A leucine sits at the center of this binding site, on a helix where hydrophobic side chains lie among charged glutamates and arginines. The helix belongs to a bacterial LuxR family transcriptional regulator, possibly a single domain of it, and the binder is a 119-residue nanobody. All the structures and outcomes here are a model's predictions, plausible but untested by experiment.

Target sequence: MSSNDSPPQQGGRSRRSELKQAYKEKPPPMGVFAVRNLASGKVLVGSSLNLPGALNRIRFELTTGIHRLYPALQEDWARHGADHFSFETLDVLAPPEEPGVDPKEELRVLEALWLERLRPYGEAGYNAAPPG

Starting nanobody: QVQLQESGGGLVQAGGSLRLSCAASGYSVSSYATAWYRQAPGKEREFVAAILWSGSTNYADSVKGRFTISRDNAKNTVYLQMNSLKPEDTAVYYCAAIVVGSGPAKFYWGQGTQVTVSS

Modelled complex:
Amino acid sequence: MSSNDSPPQQGGRSRRSELKQAYKEKPPPMGVFAVRNLASGKVLVGSSLNLPGALNRIRFELTTGIHRLYPALQEDWARHGADHFSFETLDVLAPPEEPGVDPKEELRVLEALWLERLRPYGEAGYNAAPPG
Amino acid sequence: QVQLQESGGGLVQAGGSLRLSCAASGYSVSSYATAWYRQAPGKEREFVAAILWSGSTNYADSVKGRFTISRDNAKNTVYLQMNSLKPEDTAVYYCAAIVVGSGPAKFYWGQGTQVTVSS
């Protein structure tokens, strides 16, 4: 889910990749999102290096019946219909200012903060409870 | 071994200010994320603020504009400046270190410091 989307690949810069560089000047936001069942209050929390892409992918998978990562969410979607769910950005992670900082680990921390904040397990949500 | 010690709690009148400190050992506050949580009596622990190792900060909506998280790398300490305090801010405040690896993120918690805001 969140692993499917990333910002445009960071690569070496060349003049023939002007399209790729222009795309990098306006990358999609990265951060933490929620899919919320408005009837039950259950929530799924995830993160992505490409928030719009991740939300589009999850909506597509749920709509076509192929979402496998969170089967309880797929079941509730099929039962209640799309109009009973919201797709929200919970937080945006600003791009790192310093070169060489890997945003993936900070994104995992930001997701962990939201998981602890919302505790979307069991009756409260769709995330698998961490072991132990 | 990660160890965290909160201090700076106490009794304060509504509208007042306090600064909490979280002294860390066994990790560097410049290399890991540190967060503040709070727990009021009869309620579940709730997120207050976090500072990531990049310096990025995050706040609960209920404290935005009133609380500021910061760090002093030389003292290996994270601070929570709490201004315009309200009675509903009364809680035990915990700092936590958040460690990520190959598995789920792990939280290391301090023992907590009591903040009481009188009306």
């Amino acid at each position: 889910m969140s692993s499917n989307d990333s910002p445009p690949q960071q690569g070496g810069r060349s003049r023939r990749s002007e399209l790729k560089q222009a795309y990098k000047e306006k990358p999609p936001p990265m951060g933490v999102f929620a899919v919320r069942n408005l009837a039950s209050g259950k929530v799924l929390v995830g993160s992505s290096l490409n928030l719009p892409g991740a939300l589009n992918r999850i909506r597509f998978e749920l709509t076509t019946g192929i979402h496998r990562l969170y089967p309880a969410l797929q079941e509730d979607w099929a039962r209640h219909g799309a109009d009973h769910f919201s797709f929200e950005t919970l937080d945006v992670l600003a791009p790192p200012e310093e070169p060489g900082v890997d945003p993936k680990e900070e994104l995992r921390v930001l997701e962990a903060l939201w998981l602890e904040r919302l505790r979307p397990y069991g009756e409260a949500g769709y995330n698998a409870a961490p072991p132990g | 071994q990660v160890q965290l010690q909160e201090s700076g709690g106490g009794l304060v009148q509504a509208g007042g200010s306090l600064r909490l400190s979280c002294a860390a050992s066994g990790y560097s506050v410049s290399s890991y994320a540190t967060a503040w949580y709070r727990q009021a009596p009869g309620k579940e622990r709730e997120f207050v603020a976090a500072i990531l190792w990049s310096g990025s900060t995050n706040y609960a909506d209920s404290v935005k504009g009133r609380f500021t998280i910061s760090r002093d790398n030389a003292k290996n300490t994270v601070y929570l400046q709490m201004n315009s305090l309200k009675p509903e801010d009364t809680a035990v405040y915990y700092c936590a270190a958040i460690v990520v690896g190959s598995g789920p993120a792990k939280f290391y918690w301090g023992q907590g410091t009591q903040v009481t805001v009188s009306s």

Numbering runs sequentially along each chain, with no antibody scheme. The central leucine is the target's L113, flanked by V109, L110 and A112, with E106 and R108 toward one end of the patch and E116 and R117 toward the other. Each mutant is made from, and compared with, the parent sequence, meaning the best design so far.

## Mutant 1: F107->P

The binder's F107, in CDR3, rests against target residues A112, L113 and E116. With proline in its place, the mutant ranks far lower and is dropped. The nanobody can no longer be placed on the target with confidence, so there are no new contacts to read. Losing the ring and constraining the backbone may both contribute.

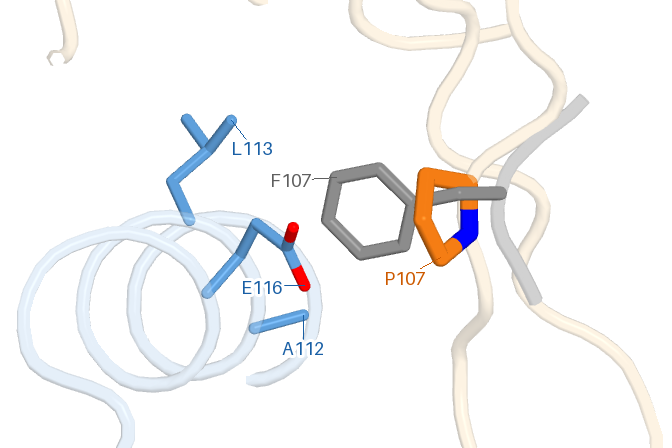
F107->P beside target A112, L113 and E116, with the old side chain in gray, the new one in orange and the target's residues in blue. Dashes in these pictures mark polar contacts in a single prediction; the description keeps to bonds found in a majority of the models.

## Mutant 2: S102->M

S102 in CDR3 only grazes the target's R108. Changing it to methionine leaves computed binding about level, and serine stays. The longer side chain also just brushes R108, and a new hydrogen bond from binder W53 to target E106 brings no evident benefit.

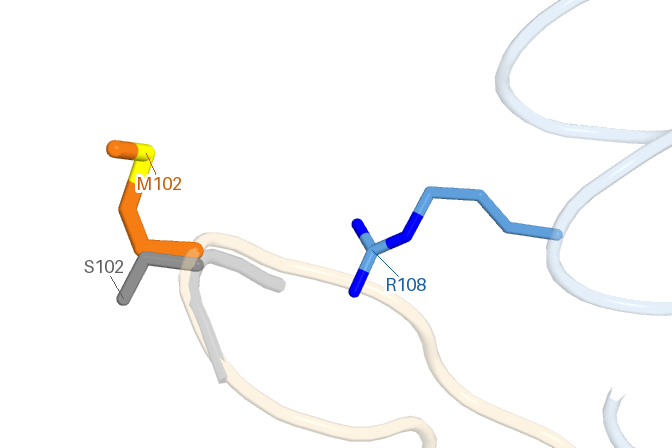
S102->M next to the target's R108.

## Mutant 3: N58->T

In CDR2, N58 forms hydrogen bonds with the target's D91 and R117. The threonine mutant scores about the same as the parent sequence and is not kept. T58 bonds to D91 and leans on target L110, but the R117 bond goes, as does binder A50's contact with target L113. The gains and losses may cancel.

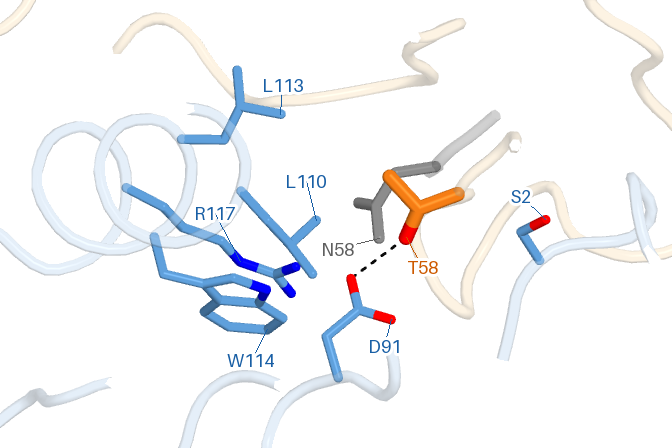
N58->T among target residues including D91, L110, L113 and R117.

## Mutant 4: L52->N

This edit puts a polar side chain of similar size in place of CDR2's L52, which lies against target E106 and V109. It is predicted to impair binding, so leucine remains. The nanobody shifts, leaving N52 in faint contact with target L113 and E116. Binder S54 loses its hydrogen bonds to E106, and binder F107 comes off L113. The leucine's hydrophobic fit probably helps hold the wider interface in register.

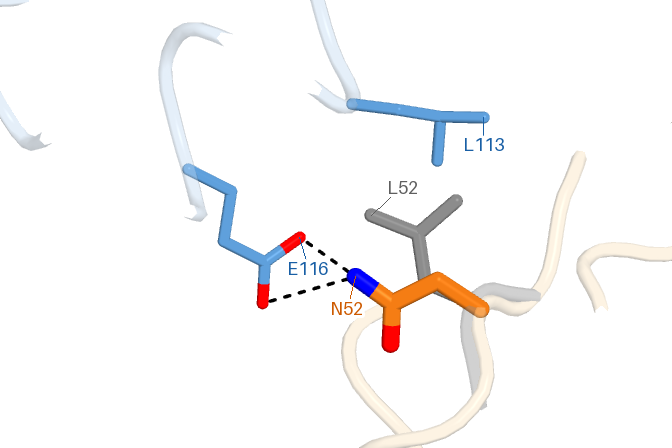
L52->N with target L113 and E116, the old binder overlaid on the new pose.

## Mutant 5: N58->F

Phenylalanine now replaces binder N58, the hydrogen-bond partner of target D91 and R117. Computed binding goes up sharply, and this mutant becomes the parent sequence.

The ring gives up those bonds and settles against D91, on a target strand, and L110, on the helix. Binder A50 again loses touch with target L113. Threonine also reaches L110 without a gain, so the likely advantage is the amount of nonpolar surface a broad ring can bury. Surface hydrogen bonds often add little, because water can supply them too.

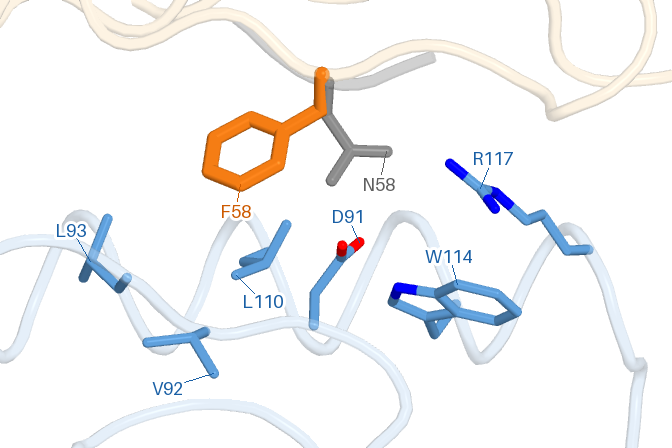
N58->F surrounded by target D91, V92, L93, L110, W114 and R117.

## Mutant 6: W53->V

The bulky W53 of CDR2 lies across target E105, E106 and V109. Reduced to valine, it gives a mutant that scores far above the parent sequence, and the edit is carried forward together with F58.

V53 trades the tryptophan's packing for a backbone hydrogen bond to E106. The salt bridge from binder R45 to target E116, seen in the starting design, also reappears. A smaller side chain may let the loop's backbone sit more comfortably against the helix, a reminder that a residue can touch a lot of the target without fitting it well.

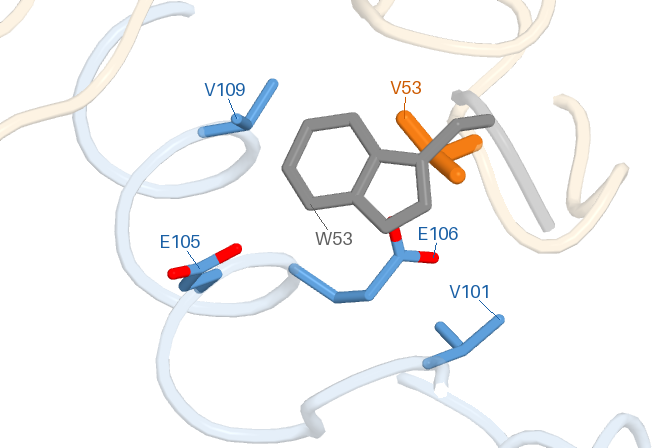
W53->V near target V101, E105, E106 and V109.

## Mutant 7: P104->V

CDR3's P104 meets P131 in a target loop. Valine here makes little difference to the ranking and is not adopted. It finds no lasting contact, while binder V100 lets go of target E105 and V109, and binder G101 loses its backbone hydrogen bond to target R108. These contacts seem to contribute little.

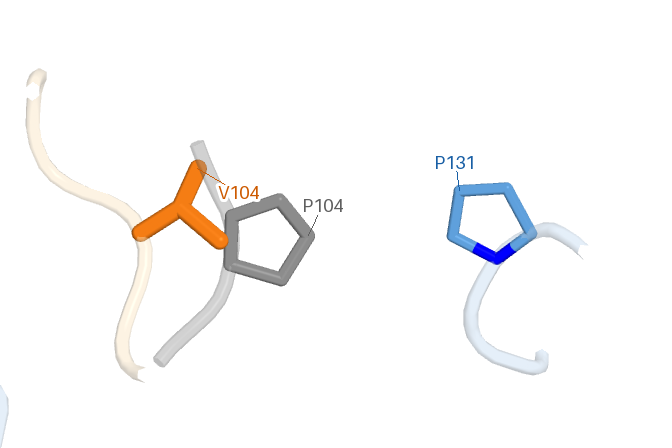
P104->V opposite the target's P131.

## Mutant 8: S102->D

Aspartate brings a negative charge to binder position 102, where serine skims the positive R108 of the target. Predicted binding holds steady, and the parent sequence stands. D102 stays at the fringe of R108 without forming a salt bridge, presumably because the charges are not positioned to pair.

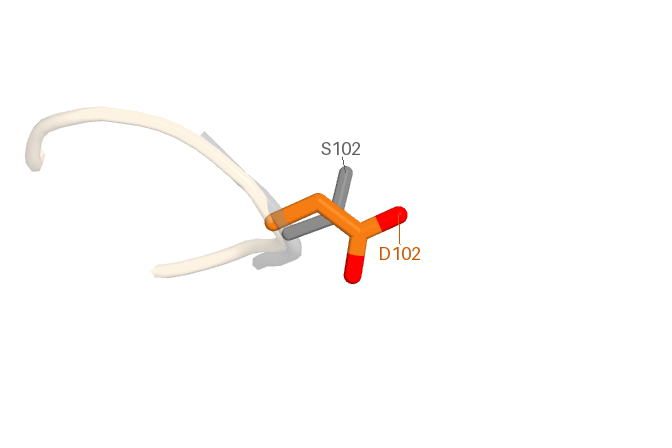
S102->D, with no target residue near enough to draw.

## Mutant 9: F107->I

Isoleucine is hydrophobic but lacks the ring that binder F107 spreads over target A112, L113 and E116. The mutant scores below the parent sequence and is set aside. I107 reaches only E116, which suggests that the position needs the length and flat face of phenylalanine to cover the nonpolar patch.

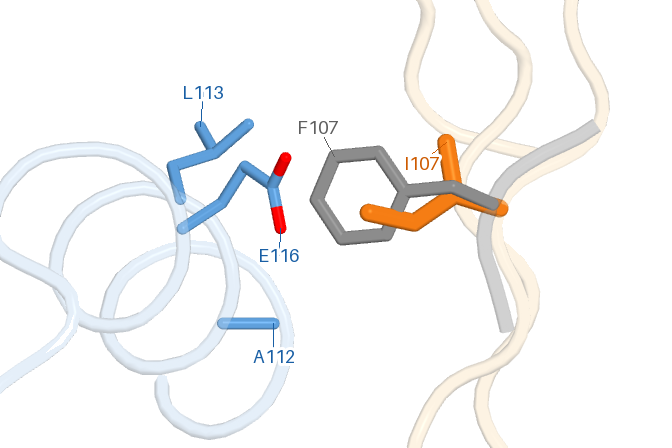
F107->I facing target A112, L113 and E116.

## Mutant 10: G101->D

G101 in CDR3 makes a backbone hydrogen bond to target R108. With aspartate there, the design ranks about level, so glycine is retained. The backbone bond persists, and the added charge picks up no salt bridge.

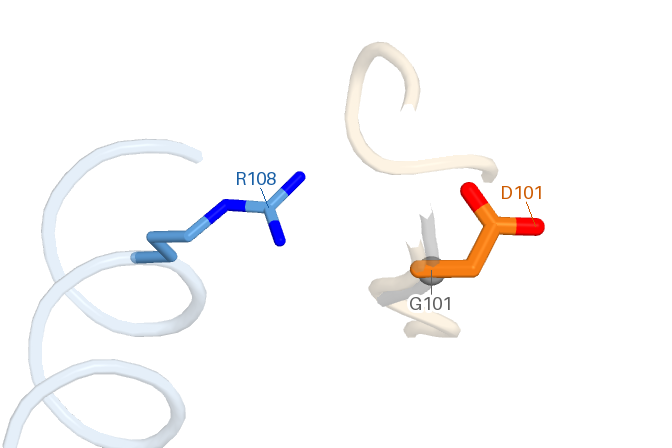
G101->D alongside the target's R108.

## Mutant 11: A33->G

This edit removes the methyl group of CDR1's A33, which touches target V109. Computed binding hardly moves, and the parent sequence is unchanged. Glycine has no stable contact with the target, so the alanine's share of the interface is probably small.

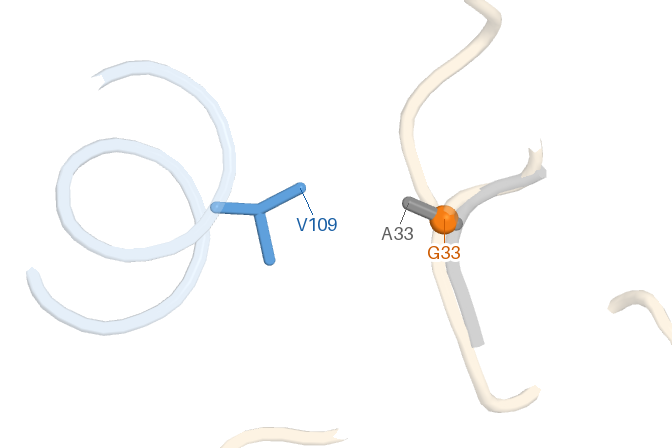
A33->G close to the target's V109.

## Mutant 12: G101->R

Binder G101, with its backbone bond to target R108, now takes a positive charge. The arginine mutant scores on a par with the parent sequence and is not carried forward. The same bond survives. Since opposite charges fare alike, this position appears to work through its backbone.

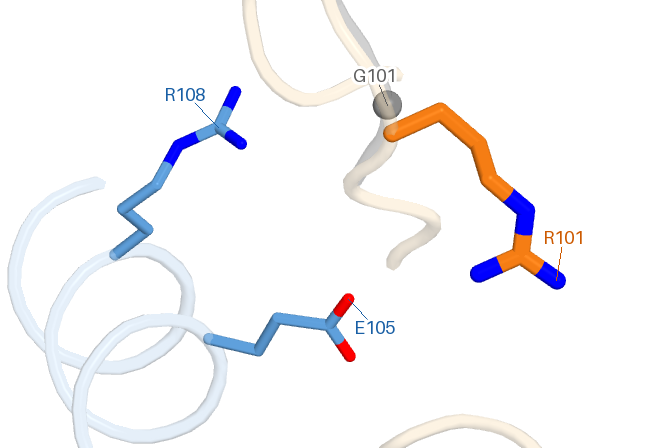
G101->R with target E105 and R108.

## Mutant 13: A35->G

A35, at the end of CDR1, makes only glancing contact with target L113. Trimming it to glycine is predicted to leave binding much as it is, and alanine stays. G35 has no consistent partner on the target, though binder A50 regains its contact with L113, perhaps offsetting a minor loss.

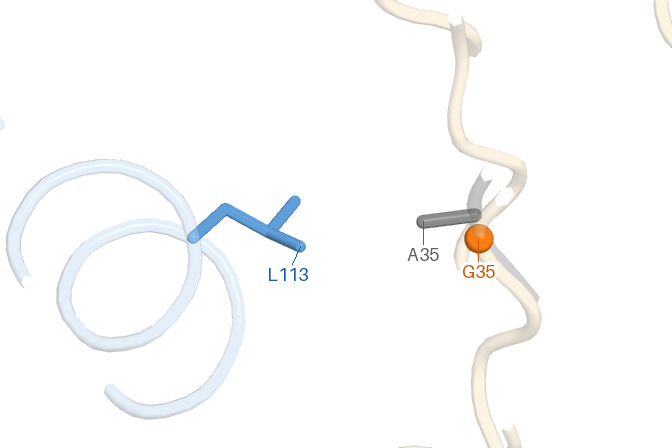
A35->G near the target's L113.

## Mutant 14: I98->W

CDR3's I98 sits on target V109 and L113, in the middle of the hydrophobic patch. With tryptophan there, computed binding goes down steeply, and the edit is discarded.

W98 touches V109 and A112 but misses L113. Binder V100 comes away from target R108 and V109, and binder G101 loses its bond to R108. Some of these loop contacts also vanish harmlessly in P104->V, so the likelier cause is an oversized ring that spoils the fit over L113.

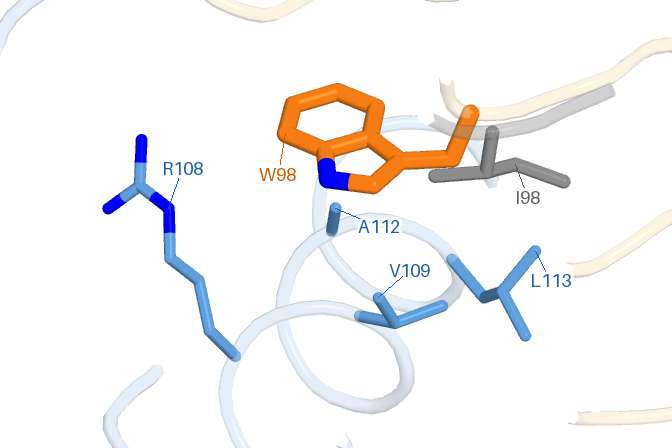
I98->W against target R108, V109, A112 and L113.

## Mutant 15: L52->Y

Tyrosine adds size and a hydroxyl group where binder L52 meets target E106 and V109. This mutant ranks far below the parent sequence, which keeps its leucine. Y52 holds the same contacts and even reaches target L93, but binder V53 loses its backbone hydrogen bond to E106. The ring may wedge CDR2 away from its close seat on the helix.

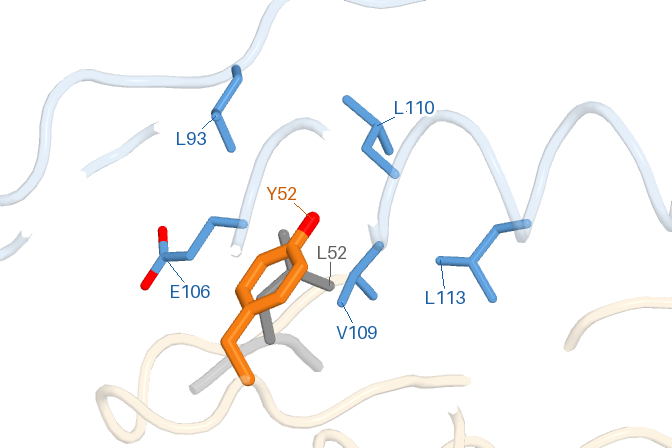
L52->Y amid target L93, E106, V109, L110 and L113.

## Mutant 16: G103->Y

G103 in CDR3 has its own backbone hydrogen bond to target R108. Replacing it with tyrosine produces a near tie in the ranking, and the edit is not kept. Y103 lightly touches target L115, and neither it nor binder G101 bonds to R108 any longer. The contacts do not explain why this costs so little.

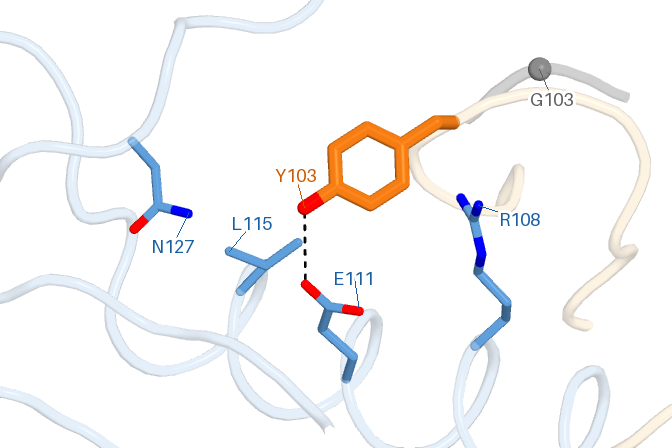
G103->Y with target R108, E111, L115 and N127, the old binder overlaid on the new pose.

## The resulting design

The best design overall is mutant 6, which carries N58->F and W53->V, both in CDR2. It ranks far higher than the starting nanobody, and its interface is predicted with confidence.

Final sequence: QVQLQESGGGLVQAGGSLRLSCAASGYSVSSYATAWYRQAPGKEREFVAAILVSGSTFYADSVKGRFTISRDNAKNTVYLQMNSLKPEDTAVYYCAAIVVGSGPAKFYWGQGTQVTVSS

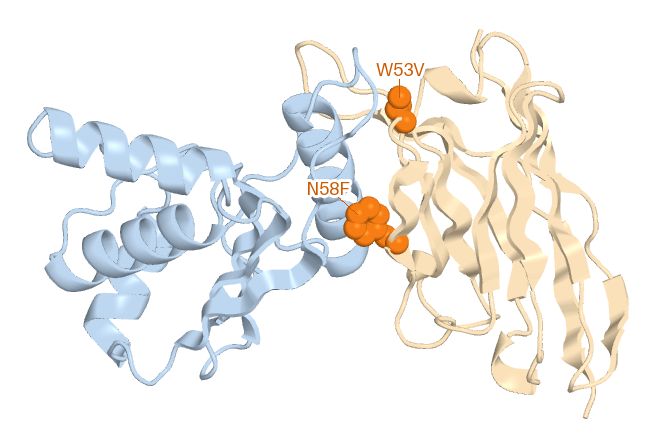
The whole final complex, with the target in pale blue, the binder in pale orange and the side chains from W53->V and N58->F as orange spheres.

## What this target wants

The predictions favor well-fitted hydrophobic cover for the target helix around V109, L110 and L113. On the binder, that means a medium aliphatic side chain at 52 and 98, and a phenylalanine ring at 58 and 107. At 53 they prefer compact valine to tryptophan, with CDR2 making backbone hydrogen bonds to target E106. The binder's framework completes the modelled interface, with Y37 and F47 on target L113 and R45 paired with target E116, though no edit tests these residues.

The changes to avoid are a polar asparagine or bulky tyrosine at binder position 52, tryptophan at 98, and loss of the ring at 107. Positions 33 and 35 each tolerate glycine, and the edits tried at 101 through 104 leave predicted binding about the same, even when they put a negative charge near target R108. Computed binding here responds mainly to the size and shape of the side chains facing the helix's nonpolar patch.